# Mutating a minibinder against a bacterial ABM domain-containing protein

The target is a bacterial ABM domain-containing protein.

Target sequence: MSAAAADLRVVAVTITHGFHAVMTAQPGRGDELVALLLDAPSLPDEDCLVFLVSRSAGNPDVVSVAEGWSSEQAHAAFFAGDAAQTFVAKLQPLLDGESSYSDAVPVGGKPAFETSGK

Starting binder sequence: MRIPARELLKYIKDKEEVVRAYKEAKTPAEAIKALIEILKKRAREEFGEGVVVKVTGSDIAQLQDYLFRLVRQ

Computed backbone of the complex, before any changes:
């Protein structure tokens, strides 16, 4: 297959860096936290390939995000930028207590969403 | 020696330095950058000039939480 022929195919998504956040909303404000997260500037970023927002089944005010990025550098550069930092400043007043953040190295599995059509 | 930036928060001895850097910053991103530079300085003072400070997205997230709690309390 040549590069010209490949332009008719869905390009494989390469995720090399993961990020996880667990946040607790102020009591009863889990819906607001979810709504804000689903409007995050990460979603339109071309390097953000997975952005799965989940609520704890046992406590709907506990919300987690699992992110997949094309690279560690792309994620760090985005998070250091004005759009991301402005968003986090809006997010912070909704939170109760400390959040948990971690980096991850994706090792395989089935993606949570189809971001490239299949 | 490599150390994550978030692990350096406990070595901040002059929180007023961080607050001044925040107030002087013109953008939220500039404030985070200023905190990272303070942490790099603290790392060199604690561990020597050879230390490498690693700054990932999770480090930046934790640093933003630190700034929020420090300057908005």
């Amino acid at each position: 297959m040549s590069a010209a022929a490949a332009d008719l195919r869905v390009v494989a998504v390469t995720i090399t860096h993961g990020f996880h956040a667990v946040m607790t909303a102020q009591p009863g404000r889990g819906d607001e936290l979810v709504a804000l997260l689903l409007d995050a500037p990460s979603l339109p970023d071309e390097d953000c390939l997975v952005f799965l927002v989940s609520r704890s089944a046992g406590n709907p005010d506990v919300v987690s995000v699992a992110e997949g990025w094309s690279s560690e550098q792309a994620h760090a550069a985005f998070f250091a930028g004005d759009a991301a930092q402005t968003f986090v400043a809006k997010l912070q007043p909704l939170l109760d207590g400390e959040s948990s953040y971690s980096d991850a190295v994706p090792v395989g599995g089935k993606p949570a969403f189809e971001t490239s059509g299949k | 020696m490599r150390i994550p930036a978030r692990e350096l928060l406990k070595y901040i001895k002059d929180k007023e330095e961080v607050v001044r850097a925040y107030k002087e910053a013109k953008t939220p991103a500039e404030a985070i950058k200023a905190l990272i530079e303070i942490l790099k300085k603290r790392a060199r003072e604690e561990f020597g000039e050879g230390v490498v400070v690693k700054v990932t997205g999770s480090d930046i997230a934790q640093l933003q939480d630190y700034l929020f709690r420090l300057v908005r309390q």

All structures and outcomes are computed rather than measured, with each effect judged by comparing predicted interfaces.

1. The first trial applies R6K/A29R to the starting design. Binder Arg6, in helix 1, hydrogen-bonds to the backbone of target Tyr101, and Ala29, in helix 3, rests against target Gly81 and Asp82. The pair is disfavored by the calculation. Lys6 keeps the hydrogen bond, and Arg29 forms a salt bridge with Asp82, but binder Thr27 loses its bond to that aspartate and binder Ser58 loses its backbone bond to target Asp103. These losses may outweigh the new charge pairing.

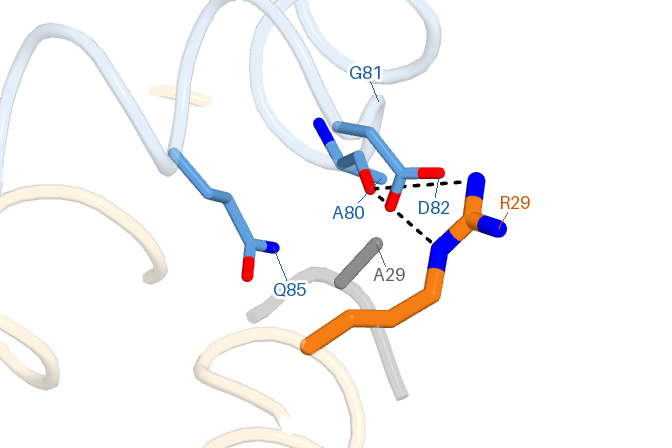
A29R beside target Gly81, Asp82 and Gln85, with the old side chain in gray, the new one in orange and target residues in blue. These views use one predicted model apiece and draw its polar contacts as dashes; a bond that most other predictions lack is treated as absent in the text.

2. A61W/Q64I alters helix 4, where Ala61 sits against the target's aromatic Phe19, Phe79 and Tyr101, and Gln64 touches target Val88. Predicted affinity falls. Trp61 extends its reach to target Met23 and Leu91, and Ile64 adds target Gln85, while binder Pro28 loses touch with Gln85. The bulky indole may disturb how the binder sits, although either mutation could be responsible.

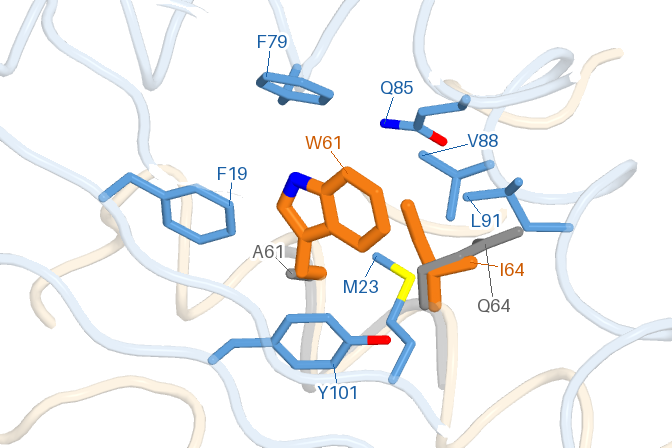
A61W/Q64I among target Phe19, Met23, Phe79, Gln85, Val88, Leu91 and Tyr101.

3. A61F changes only the alanine facing that aromatic cluster. The variant underperforms in silico. Phe61 retains the alanine's partners and adds target Val88, and salt bridges appear elsewhere, so the contacts alone do not explain the result. One possibility is that a methyl group already fills the space that is comfortably available.

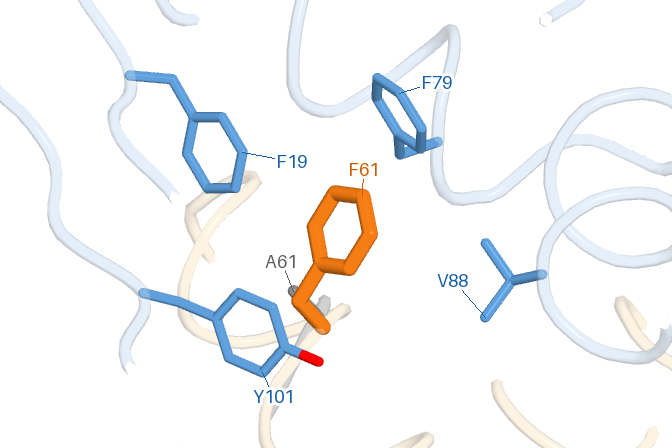
A61F with target Phe19, Phe79, Val88 and Tyr101.

4. K54Y/I60F/D65L spans strand 2 and helix 4. Binder Lys54 forms a salt bridge with target Glu72, Ile60 lies against target Ala76, Phe79 and Ala80, and Asp65 hydrogen-bonds to target Gln92 and Tyr101. The combination is expected to reduce affinity. Tyr54 finds no lasting partner, Phe60 loses Ala76, and Leu65 touches Tyr101 but cannot make the aspartate's hydrogen bonds. Polar interactions seem to be given up for little new packing.

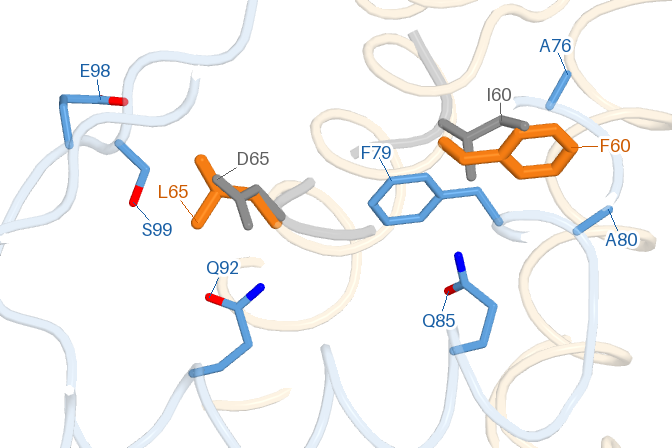
I60F/D65L near target Ala76, Phe79, Ala80 and Gln92.

5. A61I puts a branched side chain in place of the alanine that meets target Phe19, Phe79 and Tyr101. Predicted affinity falls sharply, and the starting design remains the current lead. Ile61 touches the same rings, but binder Thr27 and Ala29 both lose contact with target Asp82. Isoleucine branches at the beta carbon, placing bulk close to the helix backbone, which may prevent a close approach to the target.

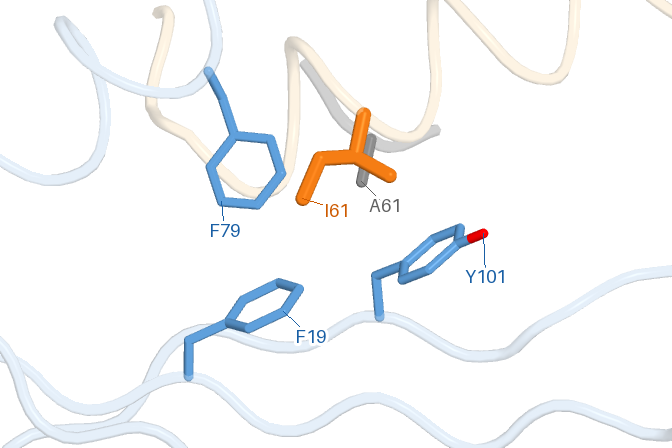
A61I facing target Phe19, Phe79 and Tyr101.

6. I3V/I32L makes conservative changes to Ile3 in strand 1, which has no stable contact with the target, and Ile32 in helix 3, which touches target Gln85. The calculation favors this variant, and it becomes the current lead. Leu32 reaches target Ala80 as well as Gln85, and binder Ala29 also meets Gln85, though binder Arg6 and Thr27 lose their hydrogen bonds. Val3 stays out of contact, so a better fit of helix 3 is plausible, but neither mutation is tested alone.

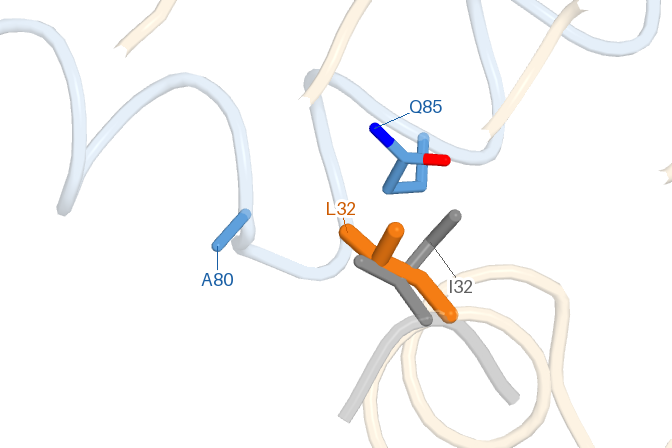
I32L beside target Ala80 and Gln85.

7. A61I is now made in the new lead, where Ala61 still faces target Phe19, Phe79 and Tyr101. By the model, the result is far less likely to bind. Ile61 keeps those neighbors, but binder Ala29 parts from target Gln85 and binder Ser58 from Tyr101. A large penalty in both backgrounds suggests that the site itself suits isoleucine poorly.

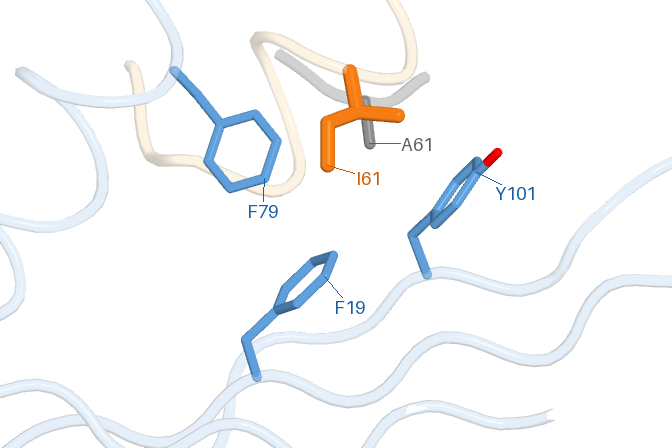
A61I with the side chains of target Phe19, Phe79 and Tyr101.

8. T56S/F68Y removes a methyl group from loop residue Thr56, which hydrogen-bonds to target Asp103, and adds a hydroxyl to Phe68 in helix 4, which lies against target Gln92 and Pro93. Predicted affinity is essentially unchanged, so the current lead stays. Ser56 preserves the bond, and Tyr68 keeps only Gln92. Binder Arg69 gains a hydrogen bond to the backbone of target Gly97 while binder Asp65 loses its bond to Gln92, and these shifts may cancel.

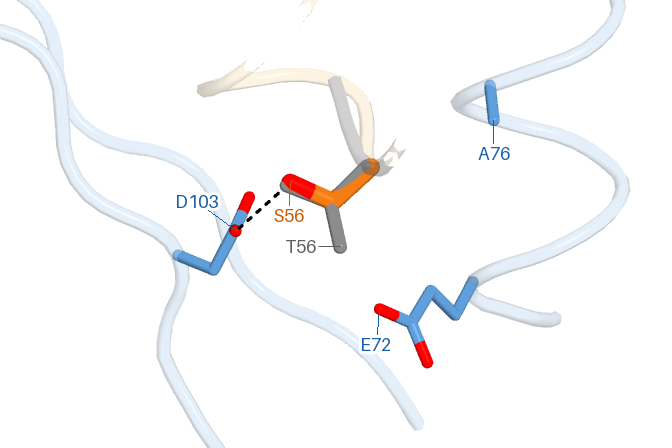
T56S near target Glu72, Ala76 and Asp103.

9. T56S alone isolates the loop residue bonded to target Asp103. The calculation shows no clear preference, and the mutation is not carried forward. Ser56 makes the same bond, and binder Lys54 regains a salt bridge with target Glu72 that the current lead lacks. The hydroxyl appears to be enough here, with the methyl group dispensable.

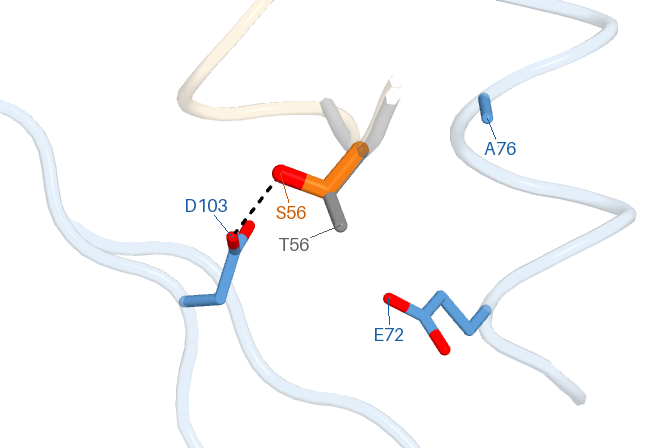
The single mutation T56S with target Glu72, Ala76 and Asp103.

10. K54T/D65Y/F68K replaces Lys54, which has no persistent partner in the current lead, Asp65, which bonds to target Gln92 and Tyr101, and Phe68, which covers target Gln92 and Pro93. The variant is disfavored by the calculation. Thr54 makes no stable contact, and Lys68 only grazes Gln92. Tyr65 meets target Glu98 and Tyr101 and bonds to the backbone of target Ser99, while binder Ser58 loses its packing. The new contacts probably fail to replace the aspartate's bonds and the ring at position 68.

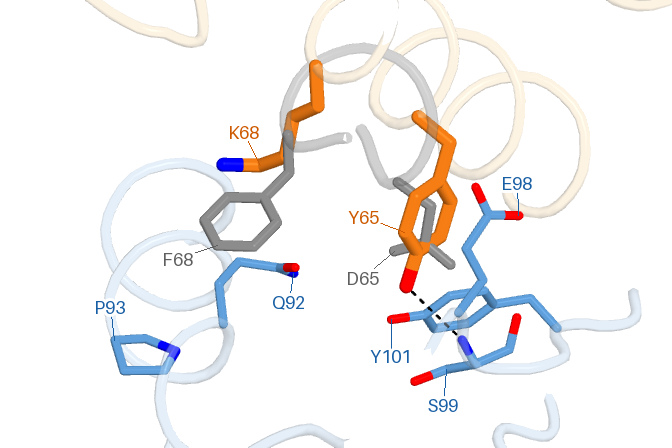
D65Y/F68K beside target Gln92, Pro93, Glu98, Ser99 and Tyr101.

11. S58M/A61V/D65W enlarges side chains along helix 4. Ser58 touches target Phe19, Tyr101 and Ser102 and makes a backbone hydrogen bond to target Asp103, Ala61 faces the aromatic cluster, and Asp65 bonds to target Gln92 and Tyr101. The design underperforms in silico by a wide margin. Met58 keeps the backbone bond and Val61 the aromatic neighbors, but Trp65 trades the aspartate's bonds for contact with target Leu95, Gly97 and Glu98. Valine is beta-branched like isoleucine and may cause similar crowding, though its share of the loss is unknown.

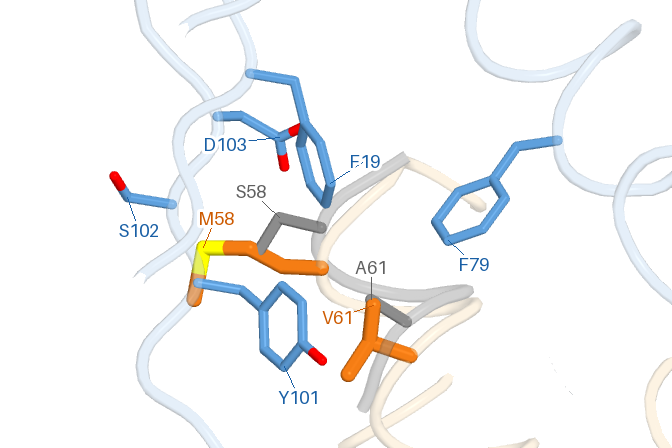
S58M/A61V with target Phe19, Phe79, Tyr101, Ser102 and Asp103.

12. Q64S shortens the helix 4 glutamine that leans on target Val88. The mutation is expected to enhance affinity and joins the current lead. Ser64 hydrogen-bonds to target Gln85 and makes a backbone hydrogen bond to target Gln92, while binder Thr56 gains contact with target Glu72. A small polar residue probably fits more easily near these glutamines, and it has less flexibility to lose in the complex.

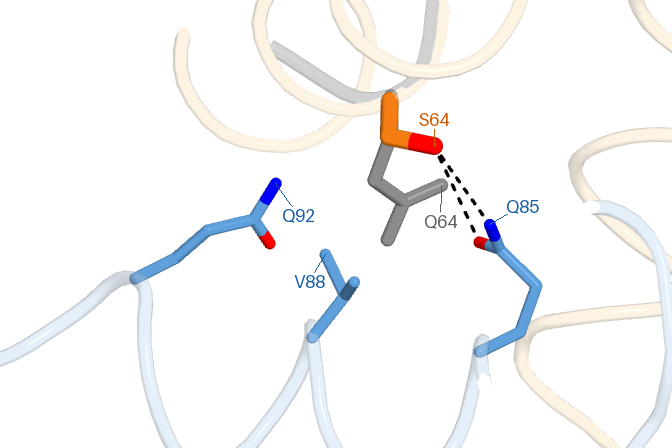
Q64S near target Gln85, Val88 and Gln92.

13. T56H/A61W/F68S changes Thr56, which touches target Glu72 and bonds to target Asp103, Ala61 at the aromatic cluster, and Phe68 over target Gln92 and Pro93. The model makes this variant less likely to bind. His56 bonds to Glu72 instead of Asp103, Trp61 again reaches target Met23 and Leu91, and Ser68 loses Pro93. Binder Asp59 also comes near the negatively charged Asp103. Repulsion, crowding at position 61 and the missing ring could each contribute.

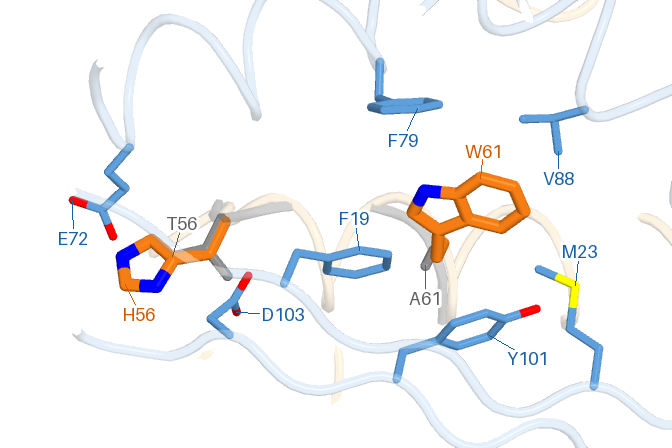
T56H/A61W among target Phe19, Met23, Glu72, Phe79, Tyr101 and Asp103.

14. R6K/T56S/F68Y alters Arg6, now without a stable target contact, Thr56, beside target Glu72 and Asp103, and Phe68, against target Gln92 and Pro93. Predicted affinity rises, and all three mutations enter the current lead. Lys6 has no lasting partner, Ser56 keeps the Asp103 bond, and Tyr68 lies against target Ala89 and Gln92. Binder Pro28 gains target Thr86 and binder Arg72 bonds to the Gln92 backbone, while binder Ser64 loses its bond to target Gln85. Because T56S/F68Y makes little difference in trial 8, the gain may depend on Lys6, on the Ser64 background, or on both.

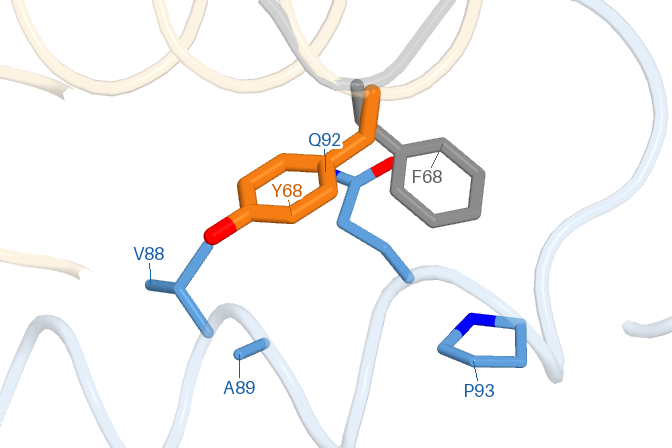
F68Y beside target Val88, Ala89, Gln92 and Pro93.

15. S58Y replaces the helix 4 serine that touches target Tyr101 and Ser102 and bonds to target Asp103 through both side chain and backbone. The variant performs about as well in silico as the current lead, which is retained. Tyr58 keeps the backbone bond and rests against Tyr101 and Asp103. Packing by the ring may compensate for the lost side-chain bond.

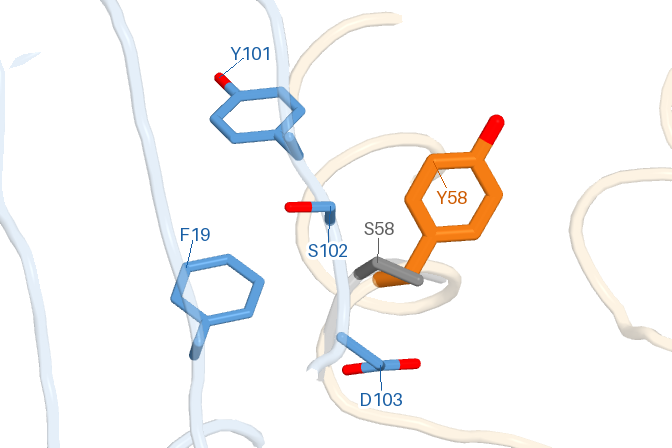
S58Y with target Phe19, Tyr101, Ser102 and Asp103.

16. P28N/D65W/Y68S changes helices 3 and 4. Pro28 sits against target Gln85, Thr86 and Ala89, Asp65 bonds to target Gln92 and Tyr101, and Tyr68 covers Ala89 and Gln92. These mutations are expected to reduce affinity and are not kept. Asn28 retains only Gln85, Trp65 contacts target Gly97 and Glu98 in place of the aspartate's partners, and Ser68 scarcely reaches Gln92. Binder Arg72 also loses its bond to Gln92, suggesting a looser fit along this helical part of the target.

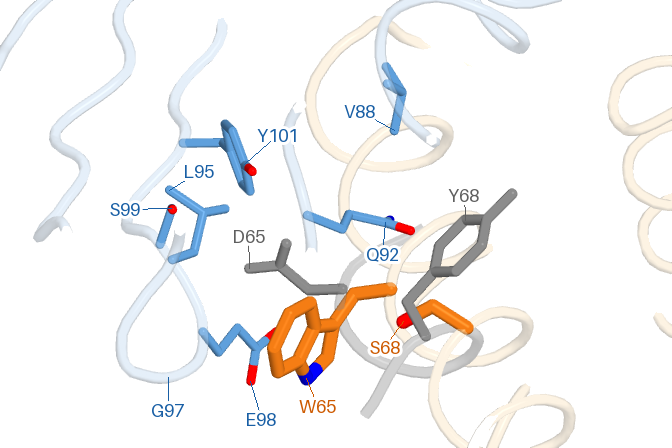
D65W/Y68S near target Gln92, Gly97, Glu98 and Tyr101.

The best design overall comes from trial 14. It carries I3V/R6K/I32L/T56S/Q64S/F68Y, far outperforms the starting design in silico, and has a confidently predicted interface.

Final binder sequence: MRVPAKELLKYIKDKEEVVRAYKEAKTPAEALKALIEILKKRAREEFGEGVVVKVSGSDIAQLSDYLYRLVRQ

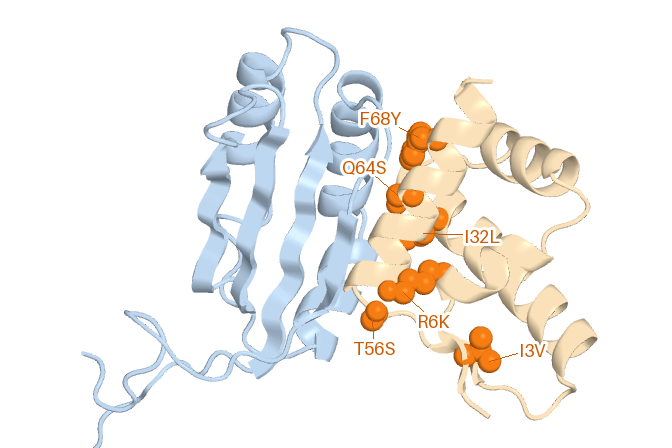
The whole final complex, with the target in pale blue, the binder in pale orange and side chains that differ from the start as orange spheres.

The predictions favor a binder whose helix 4 lies close against the target's Phe19, Phe79 and Tyr101, with alanine at position 61 and Ile60 covering the adjacent hydrophobic surface. Around this center they favor a small polar serine at 64, Asp65 for hydrogen bonds to target Gln92 and Tyr101, and an aromatic ring at 68, although positions 60, 65 and 68 are varied only in combinations. At target Asp103, either serine or threonine supplies the hydroxyl at binder position 56, and position 58 keeps its backbone bond as serine or tyrosine. In helix 3, the favored design uses nonpolar Pro28, Ala29 and Leu32 around target Gln85.

The predictions argue most strongly against enlarging binder Ala61, especially with a beta-branched side chain. They also disfavor the combinations that put a bulky hydrophobic or aromatic residue at 65 or remove the ring at 68. On this target, close fit and preserved hydrogen bonds appear to do more for predicted affinity than reaching additional residues with larger side chains.